# A nanobody against a bacterial DUF4180 protein

The target was a bacterial DUF4180 domain-containing protein, and the sequence used may represent just one domain of it. Its binding site combined a helical surface, rich in charged and polar side chains, with a strand near the N-terminus.

Target sequence: MGINYNTENKKNFFFVKSHGKGDGLDEVSSYAREIAELCKKQGHCNRLIDETDRQYVMGEVLDLYKLANFFKTLDLSSFHIAIICPPKYIEHIRFLETTANNRGMNIKFFLESSSAEHWLL

Starting nanobody: QVQLVESGGGSVQAGGSLRLSCAASGYTRPTGINAWFRQAPGKGDERVAVIYGNGGSTNYADSVKGRFTISQDNAKNTVYLQMNSLKPEDTALYYCASGVLARQGLFEFNWGQGTQVTVSS

Structure prediction before any mutation:
């Protein structure tokens, strides 16, 4: 059990396809840091993350707050992060999107890959 | 500042085994997250195994599950990847990564330079 992913260098962005269920903040934050570091290693700034096969573990309000603060530490240089999420979680992630944007991060959640790709271009 | 040095790579025929080592120096104990990544020629990076320091829980990429084993020796500050039943598609540059939880949930993430594994038919 856990989060697994594959990556691909696309022409205009770094692509990630992930699946699985994270178990706590440490695993989710490690996953987010790993992707950020891989993206930088490849010279990309923008990324498209397909999480449609993920099973989110929605925690307490405090956990969501800590996760948003952690995302701020990852985004030390401005770049755009598009995430395609499973439809059933859209209401829960609206808080996270707003919190991240209020901290100056360019993160958006989408239901469809075409919308996400257009936003990155 | 942590330095990670991989060893144990080399050439082996299909069906063989190798054990990779990732020694840390300079020094932050592997109390957070330790992982092995690989990059095959012309492919994106794949995280093949991860071990979380708090309880030793592990996660493996689907492509290596059942064949590869990650472990750690805290006394030696070394993380291992035991690779059994090797296949030509396992040919890649293997490199380790170590993340240390900083106070308040920040990660410091360090990469090794890698060790080549070549599996011939």
């Amino acid at each position: 059990m856990g989060i697994n992913y594959n990556t691909e260098n696309k022409k205009n962005f770094f692509f990630v396809k992930s699946h699985g269920k994270g178990d706590g903040l440490d695993e989710v934050s490690s996953y987010a840091r790993e992707i950020a570091e891989l993206c930088k290693k490849q010279g990309h700034c923008n990324r498209l993350i397909d999480e449609t096969d993920r099973q989110y573990v929605m925690g307490e309000v405090l956990d969501l707050y800590k996760l948003a603060n952690f995302f701020k530490t990852l985004d030390l240089s401005s770049f755009h992060i598009a995430i395609i999420c499973p439809p059933k979680y859209i209401e829960h992630i609206r808080f996270l999107e707003t919190t991240a944007n209020n901290r100056g991060m360019n993160i958006k959640f989408f239901l469809e890959s075409s919308s996400a790709e257009h936003w990155l271009l | 500042q942590v330095q990670l040095v991989e060893s144990g790579g080399g050439s082996v025929q299909a069906g063989g085994s190798l054990r990779l080592s990732c020694a840390a120096s300079g020094y932050t104990r592997p109390t957070g997250i330790n992982a092995w990544f690989r990059q095959a020629p012309g492919k994106g990076d794949e995280r093949v195994a991860v071990i979380y320091g708090n309880g030793g829980s592990t996660n493996y990429a689907d492509s290596v599950k059942g064949r590869f084993t990650i472990s750690q020796d805290n006394a030696k500050n070394t993380v291992y990847l035991q690779m059994n039943s090797l296949k030509p598609e396992d040919t890649a540059l293997y490199y380790c990564a170590s993340g240390v939880l900083a106070r308040q949930g920040l990660f410091e993430f360090n990469w090794g330079q890698g060790t080549q594994v070549t599996v011939s038919s």

All structures and binding effects described here came from model predictions, and experiments might show something different. Residues are numbered sequentially along each chain, without an antibody numbering scheme.

In the starting design, the binder's framework residues F37, D45, R47, Y95 and W111 covered the target's helical residues from E34 to Q42 and part of the strand. In CDR2, N59 also met the strand, and Y52 rested on target E27. CDR3 supplied F107 and F109. Each candidate was made from the reference, the best design so far, and compared with it.

## CDR3 and the contact with the target strand

The first candidate, L106Q in CDR3, was predicted to bind more weakly than the starting design. Neither leucine nor glutamine held a steady contact with the target, and binder D45 even gained a hydrogen bond between its backbone and that of target T7. The contacts did not explain the loss, and the starting design remained the reference.

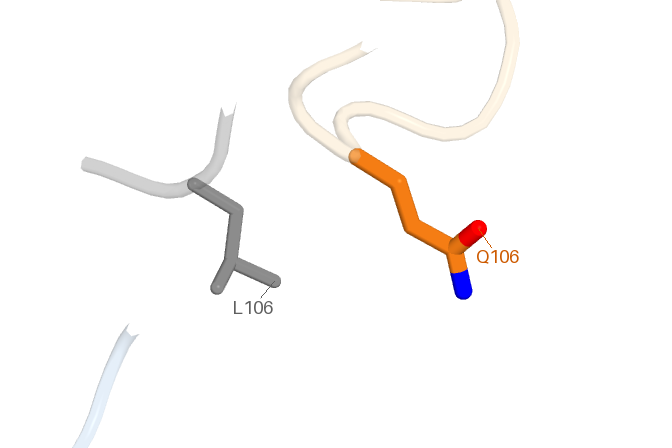
L106Q, with the old side chain in gray and the new in orange; target residues, blue in these close-ups, are too distant to appear here. These views use one predicted model apiece and draw its polar contacts as dashes; the description keeps to bonds found in a majority of the models.

Combining N59I in CDR2 with F107E in CDR3 had a strongly negative predicted effect. N59 had lain against target G2 and hydrogen-bonded to target N4 and the backbone of I3, while F107 had covered target S29 and F70. The candidate could not be placed reliably on the target. An isoleucine side chain cannot form hydrogen bonds, and glutamate is a poor partner for an aromatic face, so either replacement could have been responsible.

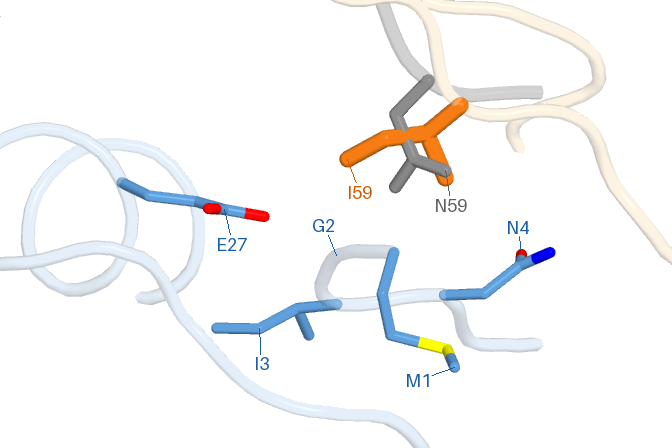
N59I beside target G2, I3, N4 and E27.

With F107P and F109L together in CDR3, predicted binding was much weaker. Two aromatic rings were removed, one from target S29 and F70 and the other from target E34 and E37. No dependable binding geometry emerged, and this pair alone could not show how the loss was divided.

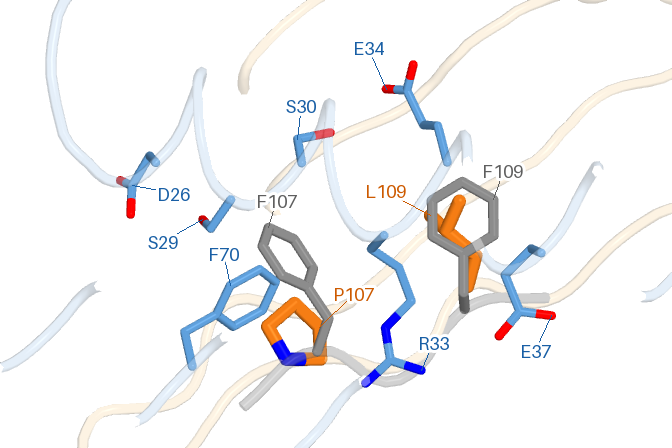
F107P and F109L with target S29, R33, E34, E37 and F70.

F107P by itself was also far inferior by the score, and its placement was again uncertain. The proline was thus sufficient for a large loss, which left the effect of F109L open. It probably could not reach across target S29 and F70 as phenylalanine had, and its constrained backbone may also have distorted CDR3.

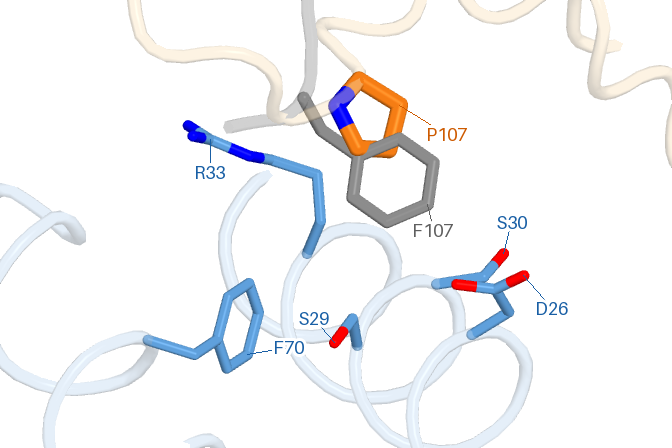
F107P near target S29, S30, R33 and F70.

Pairing I33F in CDR1 with F107P gave much weaker predicted binding. Binder I33 had only grazed target D26 and S30, and a larger hydrophobic group there did not restore a well-defined complex. Because the proline was so damaging alone, little could be learned about I33F.

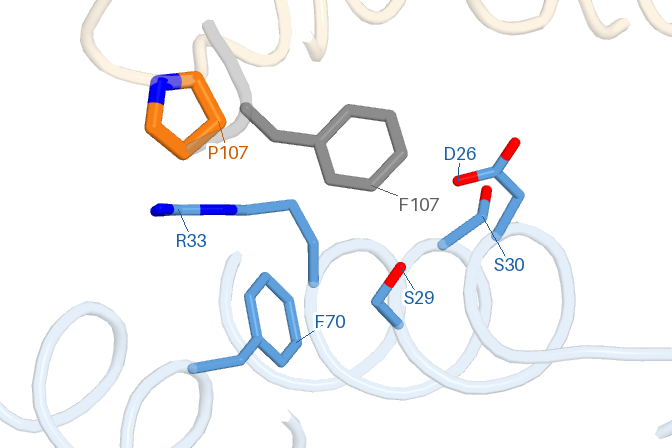
F107P from the pair with I33F, shown with target S29, R33 and F70.

The single CDR2 replacement N59M was predicted to bind far more weakly, with no trustworthy arrangement on the target. Methionine is flexible and can fill space, but it lacks the amide with which asparagine could bond to target I3 and N4. This suggested that the strand needed a polar partner at binder position 59.

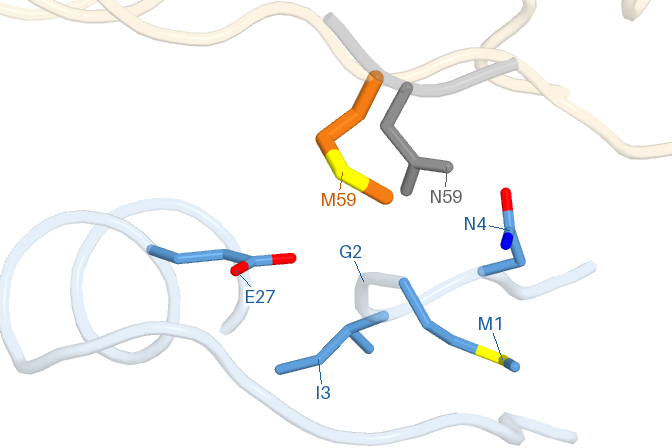
N59M alongside target G2, I3, N4 and E27.

## The loops facing the helical surface

For I33D in CDR1, the predicted effect was large and negative. The isoleucine's light contact with target D26 and S30 gave way to a complex that could not be modelled with confidence. A likely cause was repulsion between the new carboxylate and target D26 and E27. Even a position with little direct contact can be sensitive to charge.

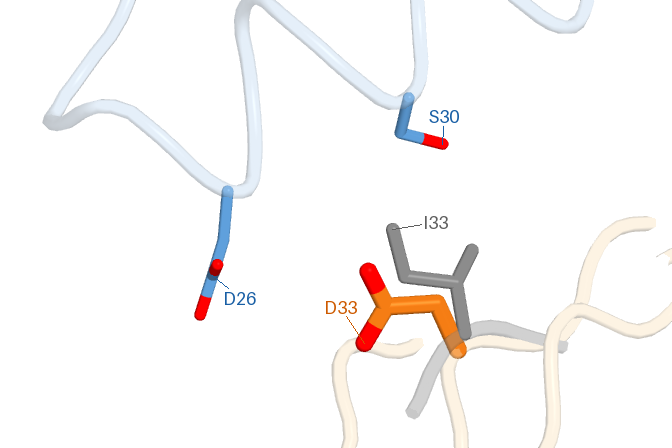
I33D with target D26 and S30.

The candidate carrying Y52Q in CDR2 and F107I in CDR3 was inferior by the score. Q52 lost the tyrosine's packing against target E27, and I107 merely brushed target R33 instead of covering S29 and F70. Binder L106 picked up contacts with target S30 and R33, while binder D45 lost its hydrogen bond to Q42 and gained a backbone one to T7. Isoleucine may have kept enough hydrophobic bulk to preserve a defined complex, but the cost of each replacement could not be separated.

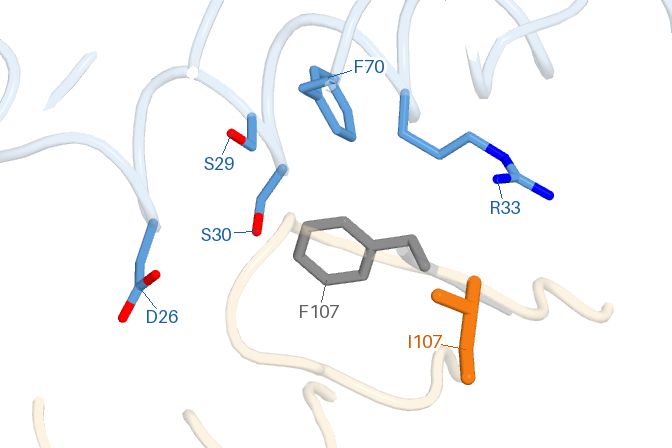
F107I among target S29, S30, R33 and F70.

F109E in CDR3 made predicted binding much weaker. The phenylalanine had lain against target E34 and E37, whose side chains offer nonpolar methylene groups as well as charged tips. Glutamate, which left the binder without a reliable placement, presumably sacrificed that packing and brought a negative charge between two others.

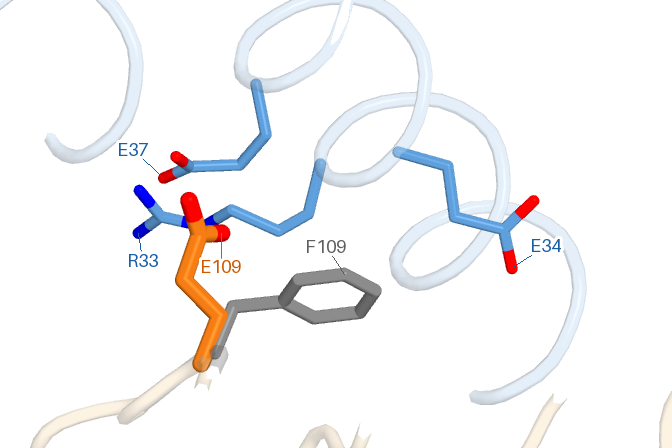
F109E facing target R33, E34 and E37.

N54G in CDR2 together with G105S in CDR3 left predicted binding essentially unchanged. N54 had made only a glancing contact with target D26, which glycine gave up, and neither residue at binder position 105 engaged the target consistently. These small side chains appeared to matter little, and the pair was not carried forward.

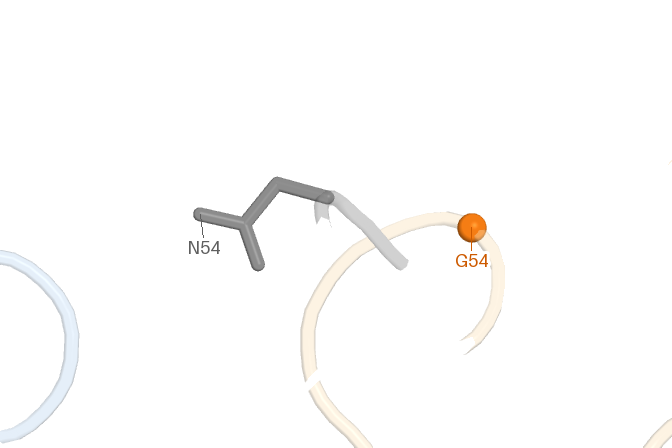
N54G, with no target residue near enough to be drawn.

The conservative replacement F109Y was predicted to bind more weakly. Tyrosine kept the ring's packing against target E34 and E37 and added a hydrogen bond to E34. That bond may not have repaid the cost of removing water from the hydroxyl and carboxylate, a common reason why an extra polar contact brings no benefit.

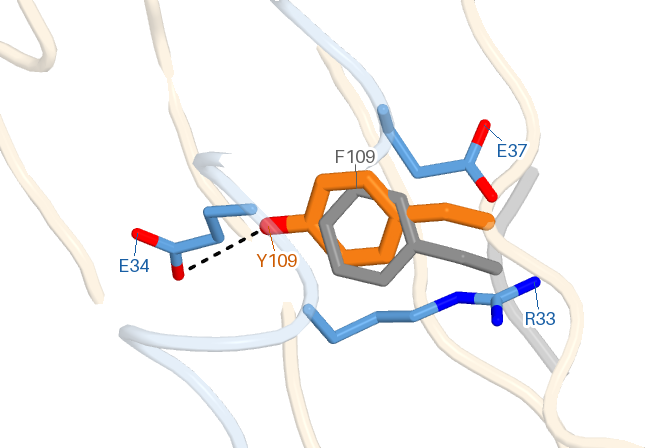
F109Y next to target R33, E34 and E37.

## CDR2 and the aromatic positions of CDR3

N59H had a negative predicted effect. Histidine preserved the asparagine's contacts with target G2, I3 and N4, although a neighboring hydrogen bond to N4 passed from the backbone of binder Y60 to binder D62. Unlike methionine, it supported a defined complex, consistent with a need for hydrogen bonding here. The bulkier ring may simply have fitted the strand less well.

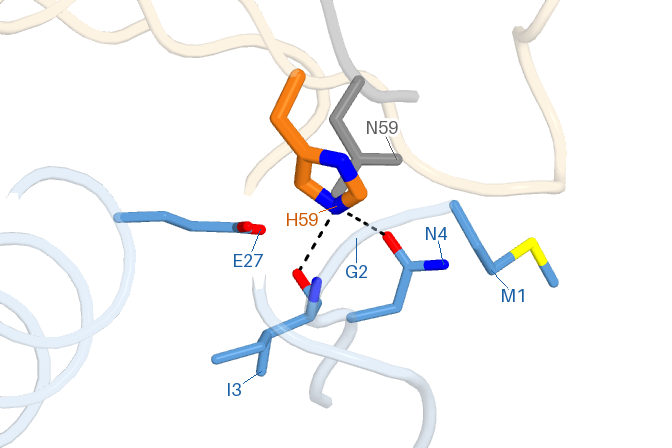
N59H with target G2, I3, N4 and E27.

F107N was far inferior to the reference by the score. A small polar amide took the place of the ring that had covered target S29 and F70, and the binding geometry became uncertain. Together with the glutamate, proline and isoleucine candidates, this pointed to a preference for a large hydrophobic side chain, probably an aromatic one.

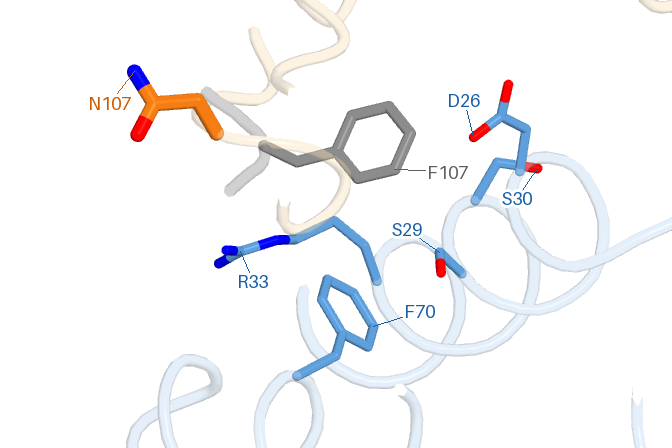
F107N near target S29, S30, R33 and F70.

Y52N in CDR2, combined with G105T in CDR3, was predicted to bind much more weakly. Y52 had rested on target E27, whereas G105 had no lasting contact, and the new residues could not be located reliably against the target. Both candidates lacking Y52 had now lost ground, which suggested a useful role for it, although each carried a second replacement.

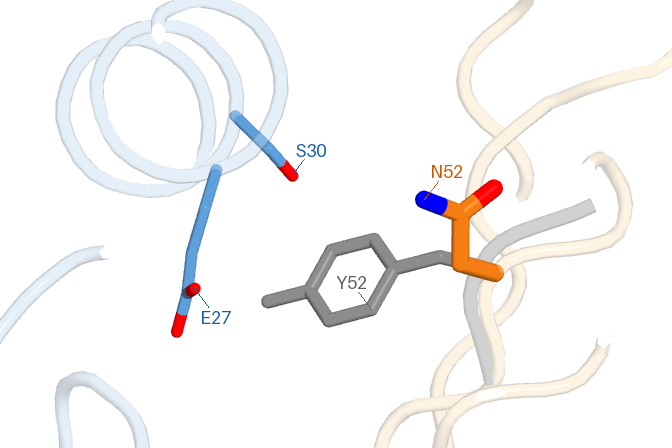
Y52N with target E27 and S30.

Predicted binding was also much weaker with F109Q, for which no convincing complex was found. Glutamine resembles glutamate in shape but is neutral, so repulsion from target E34 and E37 could not account for both losses. The more likely shared cause was the removal of the nonpolar surface that had lain against those residues. The starting design was still the reference.

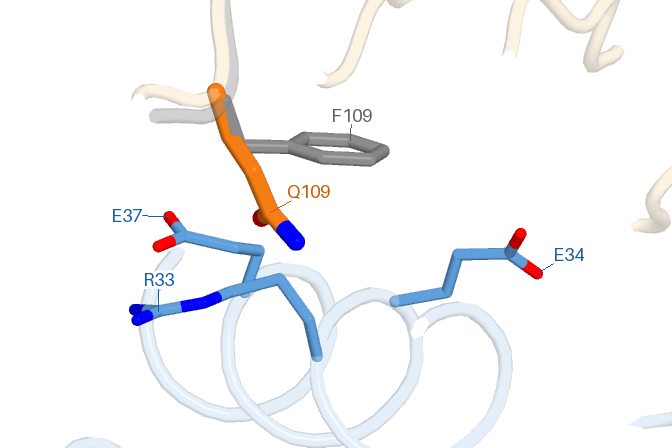
F109Q opposite target R33, E34 and E37.

## Along the target helix from L25 to E37

The combination of I33R in CDR1 and F109L in CDR3 was predicted to bind more tightly and became the reference. Where isoleucine had scarcely reached the target, binder R33 lay against target D26, E27 and S30 and hydrogen-bonded to S30 and the backbone of D26. L109 retained the packing against target E34 and E37 and added the target's own R33. Elsewhere, binder L101 gained contact with target D26, and binder R47 lost its packing against E34.

A long, positive hydrogen-bond donor plausibly suited the acidic patch where aspartate had fared badly, while leucine kept position 109 nonpolar. Neither replacement was tested alone, so the gain belonged to the pair, and both were carried forward.

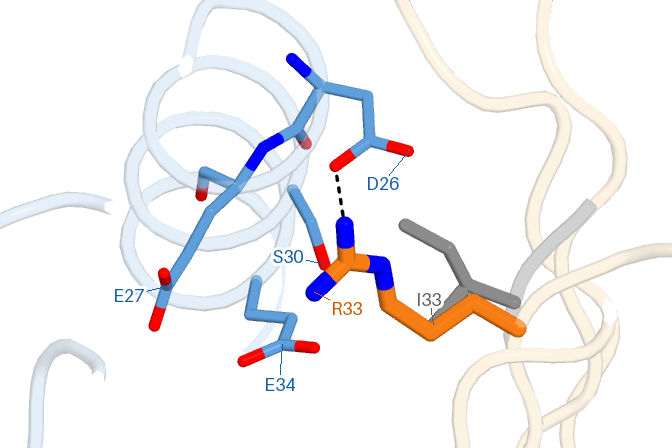
I33R with target D26, E27, S30 and E34.

G105L, added to CDR3 of this new reference, was superior by the score and was also kept. In that background, glycine had only skimmed target D26 and S29, whereas leucine settled against target L25, S29 and F70. The surrounding binder backbone gained hydrogen bonds too, from Q104 to the backbone of target D26 and from L106 to target S29 and R33. Leucine probably reached a hydrophobic patch and helped seat the loop. The serine and threonine tried earlier, each with another replacement, were shorter and more polar.

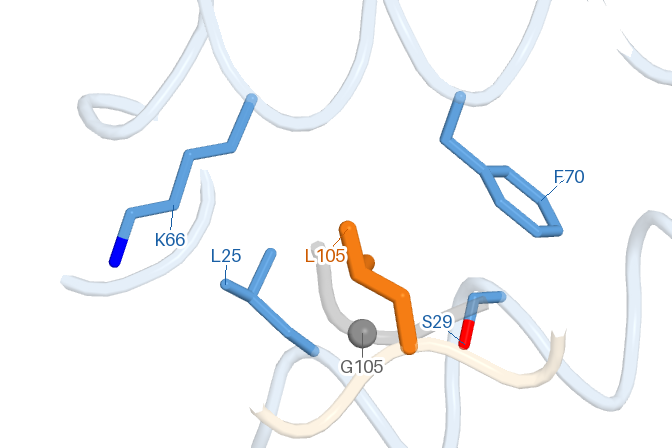
G105L beside target L25, S29, K66 and F70.

Introducing N59K in CDR2 and L109W in CDR3 had a strongly negative predicted effect, and neither was retained. K59 gave up the hydrogen bonds to target I3 and N4 and formed salt bridges with target D23 and E27. W109 still covered target E34 and E37 but lost the leucine's contact with target R33. Binder R47, F107 and W111 gained some packing, but binder D45 lost its salt bridge to K41, Y52 its hydrogen bond to E27, and L101 its contact with D26. Release of the strand, the bulk of tryptophan, or both may have shifted the interface at a cost the new salt bridges could not cover.

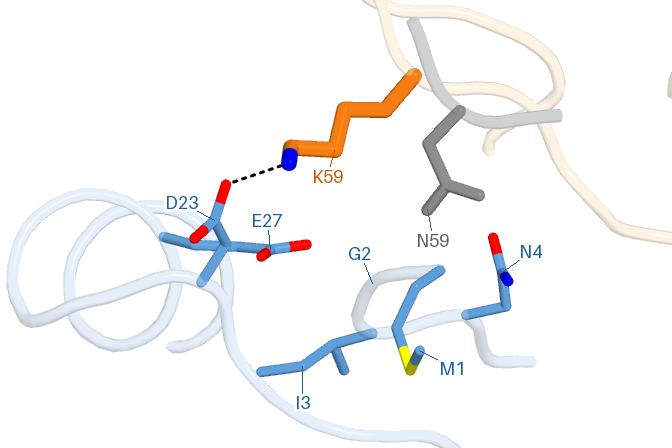
N59K with target I3, N4, D23 and E27.

## The interface as a whole

The best design carried I33R, G105L and F109L. It was predicted to bind far more tightly than the starting nanobody, and its interface was modelled with confidence.

Final nanobody: QVQLVESGGGSVQAGGSLRLSCAASGYTRPTGRNAWFRQAPGKGDERVAVIYGNGGSTNYADSVKGRFTISQDNAKNTVYLQMNSLKPEDTALYYCASGVLARQLLFELNWGQGTQVTVSS

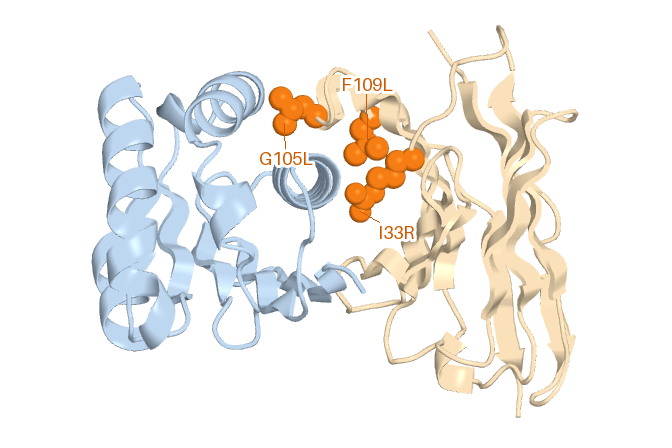
The whole final complex, with the target in pale blue, the binder in pale orange and the side chains changed by I33R, G105L and F109L as orange spheres.

Against this target, the predictions favored a hydrophobic CDR3 lying across the helical surface. Leucine at binder position 105 covered target L25, S29 and F70, and phenylalanine at 107 met F70 and T73 in the final complex. Position 109 suited a moderately sized nonpolar residue, leucine or phenylalanine, despite its charged neighbors on the target.

Around this core they favored specific polar partners: a compact asparagine at binder position 59 for target I3 and N4 and, on the evidence of paired replacements, arginine at 33 near target S30 and tyrosine at 52 beside E27. Binder F37, D45, R47 and W111 supplied framework contacts in both the starting and final designs, but were never varied.

The predictions argued against a negative charge at binder position 33, nonpolar or larger residues at 59, proline or polar residues at 107, and polar groups at 109. They also gave no reason to trade established packing or strand hydrogen bonds for a new salt bridge.